# Mutations in a minibinder against a bacterial secondary thiamine-phosphate synthase enzyme

The target is a bacterial secondary thiamine-phosphate synthase enzyme.

Target sequence: MKLSEVSVRTGRRYEFVSITEEVRRAVARSGVREGVCVVSSSHTTAAVTVNEDYDPDVARDLTAASEALINALDVSFEHAEGNSDSHLLASLFGQSETLLVRDGELQLGRWQGVFLAEFDGPRDRTVRVAVLAG

Starting minibinder sequence: SMLEDFYRRLAGNALAWAEAQFEASGHKNKPELERILQKARESLAKAKNAEEAAQVIADLLTDFFKLMKQ

All structures and effects on binding described here are computed, and none has been tested by experiment.

## 1. L3K

The mutation L3K is disfavored by the calculation, so the starting design remains the parent sequence. L3, in binder helix 1, grazes target D61 and A65. Lysine finds no lasting partner despite the nearby aspartate, and binder Y7 loses its hydrogen bond to the target A65 backbone, which may account for part of the penalty.

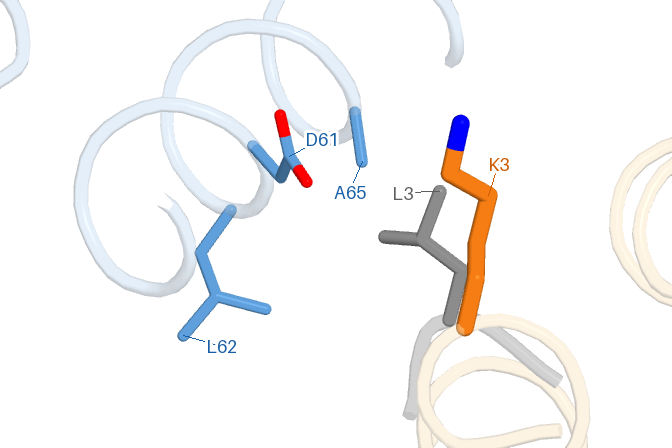
L3K beside target D61, L62 and A65, with the old side chain in gray, the new one in orange and target residues in blue. These views use one predicted model apiece and draw its polar contacts as dashes; some don't hold up in repeat predictions, and the text doesn't count them.

## 2. R9Q

The calculation is essentially indifferent to R9Q, and the parent sequence stands. R9, in binder helix 1, forms a hydrogen bond to the target V50 backbone and a salt bridge with target E97. The shorter, uncharged glutamine keeps neither, suggesting that these polar interactions bring little net benefit.

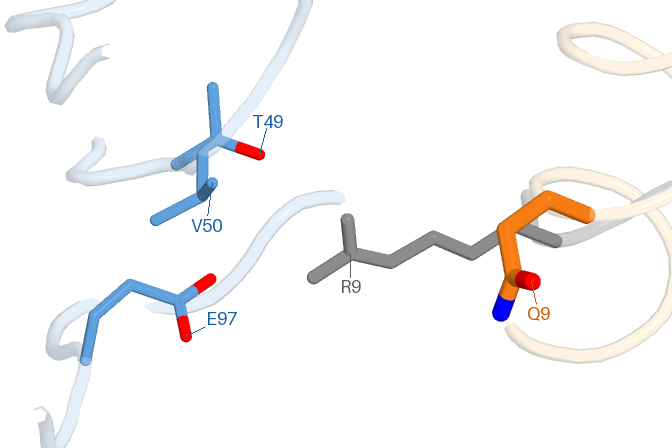
R9Q with target T49, V50 and E97.

## 3. A54K

A54K is strongly favored, and this design becomes the parent sequence. The alanine, in binder helix 3, only just reaches target L69, whereas lysine lies against both A68 and L69 on a target helix. Its long hydrocarbon stem probably covers nonpolar surface while its charged tip can stay in water. Binder L3 also gains contact with target D61, and binder R9 gains a hydrogen bond to target T49.

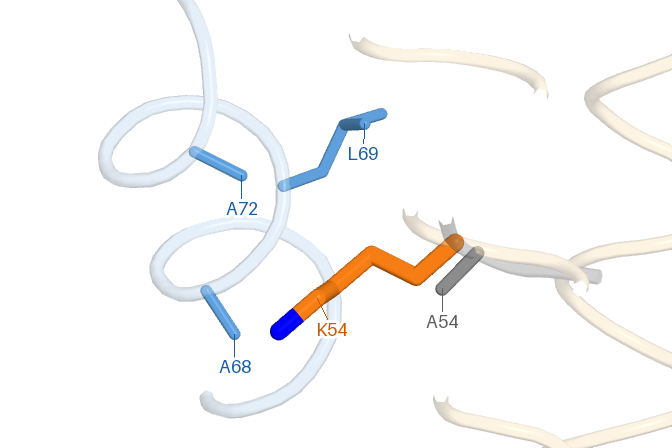
A54K with target A68, L69 and A72.

## 4. N13M

Relative to the new parent sequence, N13M is disfavored and is dropped. N13, in binder helix 1, hydrogen bonds to the backbone of target L92. Methionine touches the same residue but cannot replace that bond. New contacts from binder L10 to target L69 and from binder W17 to target S91 apparently do not compensate, suggesting that this piece of target backbone is better served by a polar partner.

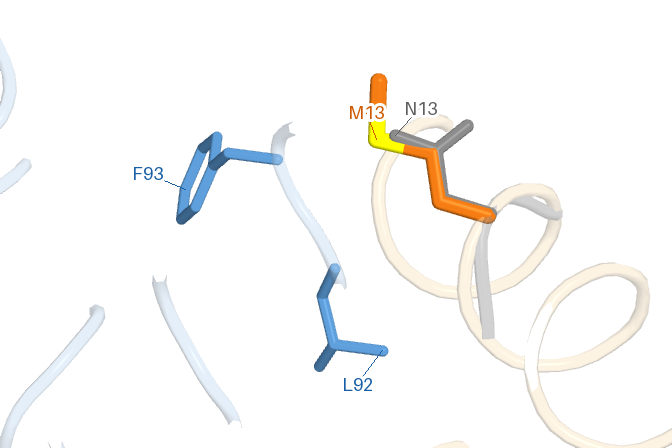
N13M with target L92 and F93.

## 5. Y7K

The calculation strongly disfavors Y7K, and tyrosine is retained. Y7, in binder helix 1, rests against target A65 and hydrogen bonds to its backbone. The lysine design cannot be placed reliably on the target, so its contacts cannot be interpreted. Loss of the ring and its hydroxyl is a plausible cause.

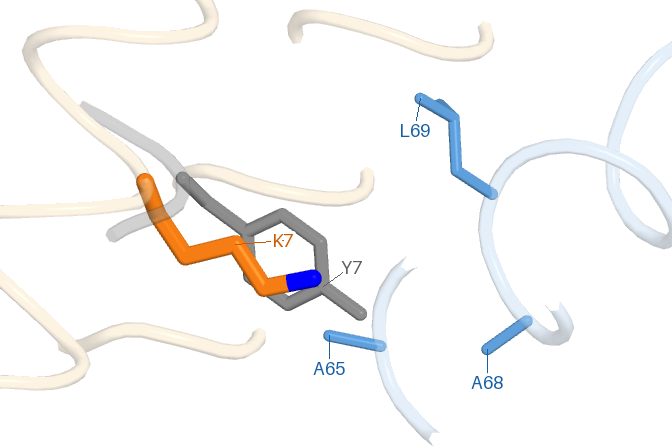
Y7K with target A65, A68 and L69.

## 6. R9M

R9M is neither favored nor disfavored, leaving the parent sequence unchanged. The binder gives up hydrogen bonds to target T49 and V50 and the salt bridge with E97, receiving a nonpolar contact with target F93 in exchange. Together with R9Q, this suggests that the arginine is dispensable, however well connected it looks.

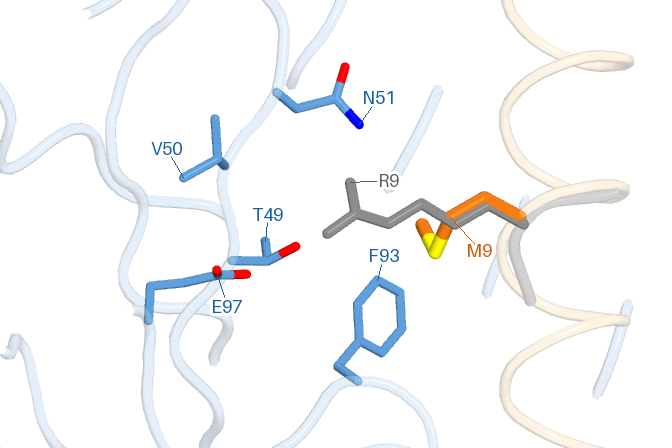
R9M with target T49, V50, N51, F93 and E97.

## 7. Y7E

The design carrying Y7E is strongly disfavored and is set aside. Glutamate only brushes target A65 and loses the backbone hydrogen bond. Binder M2, L3 and R9 also lose contacts, although binder K66 gains a salt bridge with target D74. Since both charges fare poorly at position 7, the site probably prefers tyrosine's combination of a broad ring and a hydrogen bond donor.

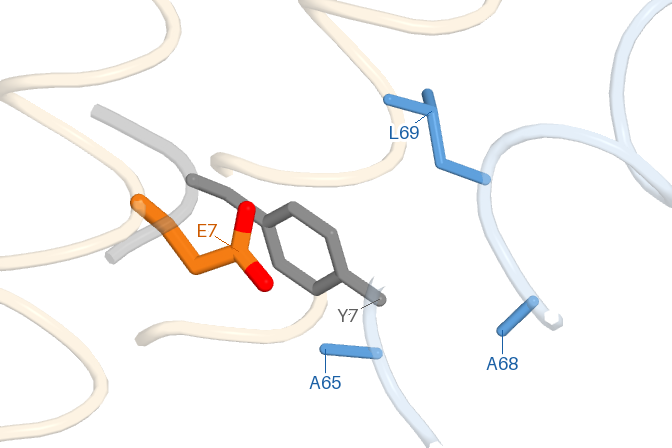
Y7E with target A65, A68 and L69.

## 8. L3F

L3F is disfavored by the calculation and is not carried forward. In the parent sequence, L3 contacts target D61. Phenylalanine keeps that contact and adds target A65, but binder M2 loses contact with target L62. The larger ring may disturb the fit at the start of helix 1.

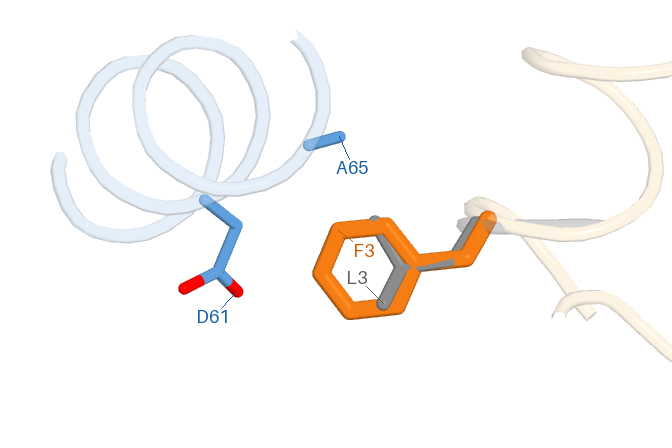
L3F with target D61 and A65.

## 9. L10P

With L10P, the design is strongly disfavored, so leucine stays. Both residues contact target L92 and F93, but with proline, binder R9 loses its hydrogen bonds to target T49 and V50, and binder W17 separates from target L92. Proline lacks the backbone amide hydrogen that a helix needs, so distortion of binder helix 1 is a likely explanation.

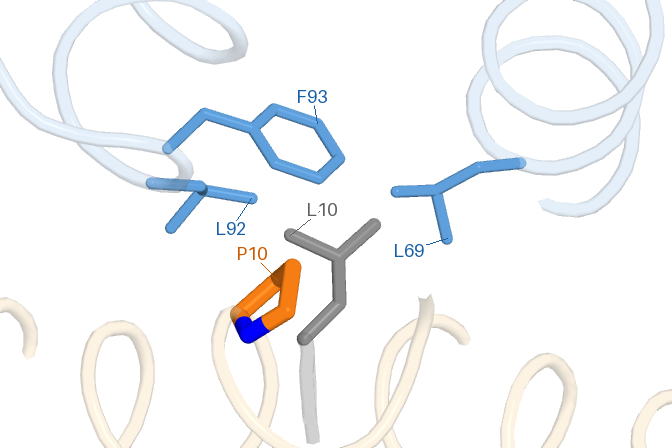
L10P with target L69, L92 and F93.

## 10. F65K

The calculation strongly disfavors F65K, and the parent sequence is kept. F65, in binder helix 3, sits against a hydrophobic patch formed by target loop residues V75 and F77 and helical residue L88. Lysine makes only glancing contact with target S76 and F77. A narrow, charged side chain appears unable to cover this patch as the ring does.

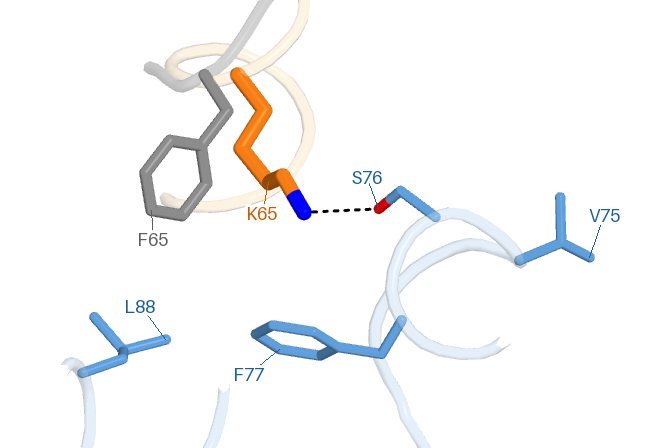
F65K with target V75, S76, F77 and L88.

## 11. Q55Y

Q55Y makes no appreciable difference to the calculation and is not adopted. Q55, in binder helix 3, has no persistent contact with the target. Tyrosine reaches target A72, while binder L3 loses contact with target D61. Binder A58 already lies against that alanine, so there may be little more to gain by covering it.

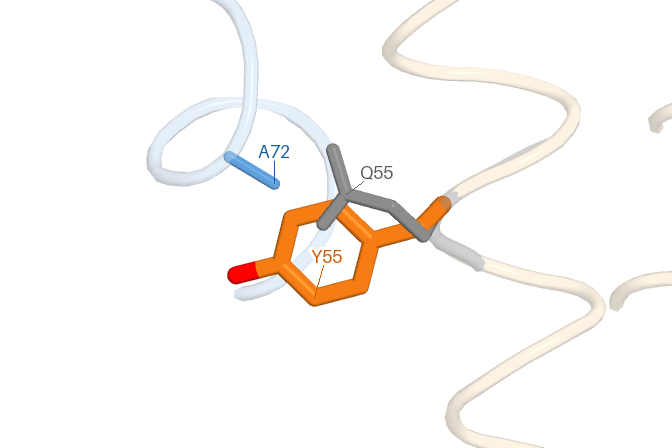
Q55Y with target A72.

## 12. K54L

The mutation K54L is disfavored, and lysine remains in the parent sequence. Leucine contacts the same target residues, A68 and L69, while binder L3 loses contact with target D61. These contacts do not clearly explain the result. Lysine outperforms both alanine and leucine here, perhaps because it combines reach and flexibility with a water-compatible tip.

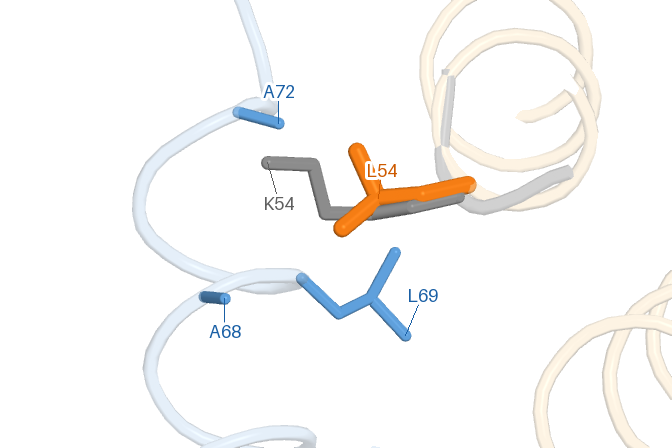
K54L with target A68, L69 and A72.

## 13. T62N

The calculation treats T62N as about equal to the parent sequence, which is retained. T62, in binder helix 3, touches target loop residue D74 and hydrogen bonds to its backbone. Asparagine preserves these interactions, adding a hydrogen bond to the D74 side chain and contact with target L73. The added bond may do little more than repay the cost of displacing water.

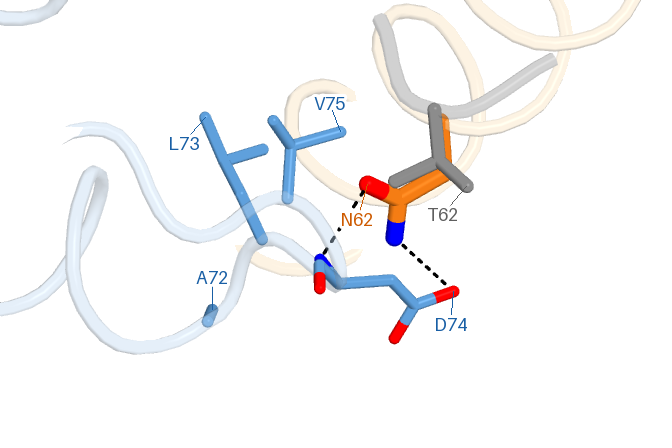
T62N with target A72, L73, D74 and V75.

## 14. L10F

L10F is strongly disfavored and is discarded. Phenylalanine keeps the leucine's contacts with target L92 and F93 and also reaches L69. However, binder M2, L3 and R9 lose their respective contacts with target L62, D61 and T49. The ring may be too bulky for this site, shifting helix 1 even as it touches more of the target.

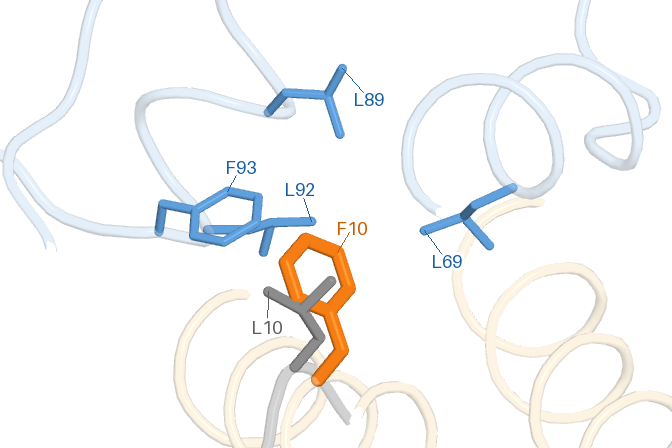
L10F with target L69, L89, L92 and F93.

## 15. A14F

The A14F design is strongly disfavored, leaving alanine in place. A14, in binder helix 1, lies just within reach of target L92. Phenylalanine makes fuller contact, but binder W17, about a turn along the helix, loses its hold on target L88, S91 and L92. The new ring probably crowds out the tryptophan, a loss that gains at binder L61 and K66 do not offset.

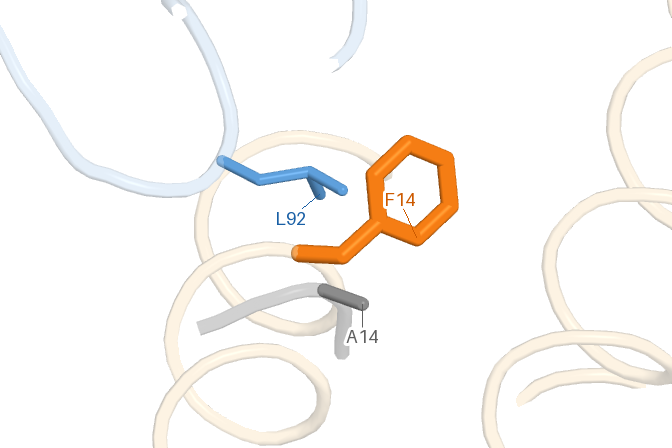
A14F with target L92.

## 16. F6L

The calculation favors F6L, which joins A54K in the parent sequence. F6, in binder helix 1, contacts target L62, A65 and F93, and leucine retains only L62 and F93. Binder M2 also loses contact with target V58 and L62, as does binder L3 with target D61. The contacts alone therefore do not explain the improvement. Leucine may fit the space with less strain or better support the helix.

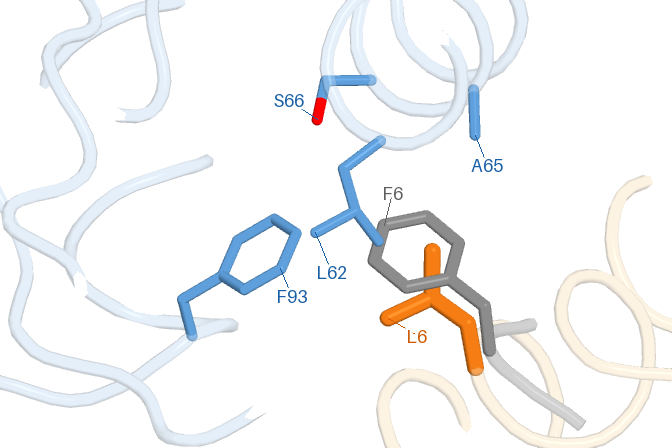
F6L with target L62, A65, S66 and F93.

## 17. K69S

K69S is about neutral in the calculation, and the parent sequence keeps its lysine. K69, at the end of binder helix 3, hydrogen bonds to the backbone of target S76, whereas the shorter serine makes no sustained contact. A bond between a flexible side chain and a target loop may contribute little here.

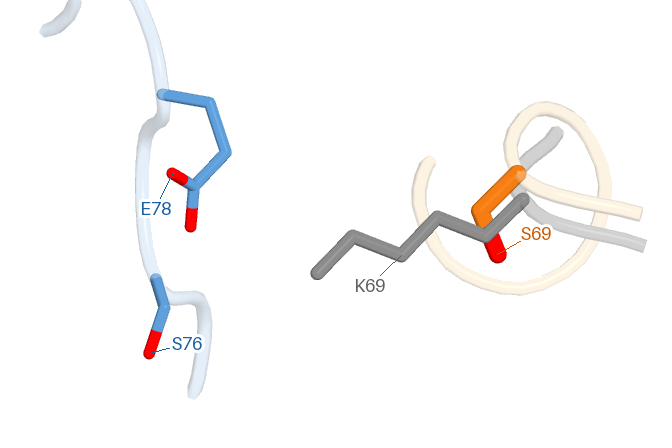
K69S with target S76 and E78.

## Final design and target preferences

The best design overall carries F6L and A54K. It is strongly favored over the starting design, and its interface is predicted with confidence.

Final minibinder sequence: SMLEDLYRRLAGNALAWAEAQFEASGHKNKPELERILQKARESLAKAKNAEEAKQVIADLLTDFFKLMKQ

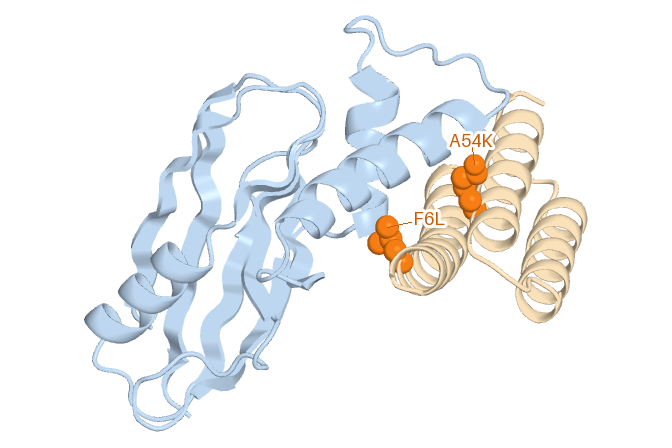
The final complex, with the target in pale blue, the binder in pale orange and the side chains changed by F6L and A54K as orange spheres.

The predictions favor a binder that covers the target's largely nonpolar site with side chains of closely matched size. On binder helix 1, leucine is preferred to phenylalanine both at position 6, against target L62 and F93, and at position 10, against target L92 and F93. Binder Y7 and N13 supply hydrogen bonds to the target backbone at A65 and L92, and every replacement tried for them is disfavored. A small residue at position 14 appears to leave room for binder W17 to meet target L88 and S91.

On binder helix 3, the predictions favor lysine at position 54, along target A68 and L69, and a large hydrophobic residue, here phenylalanine, at position 65, against target V75, F77 and L88. Binder I57, A58 and L61 extend the nonpolar surface over target L69, A72 and L73, although their importance is not tested by mutation. Binder positions 9, 55, 62 and 69 tolerate the substitutions tried without benefiting from them.

For predicted binding, the changes to avoid in the binder are charged residues at position 7, lysine at 3 or 65, proline at 10, methionine at 13, and phenylalanine at 3, 10 or 14. An added contact is not enough by itself, particularly when the side chain that makes it disturbs its neighbors.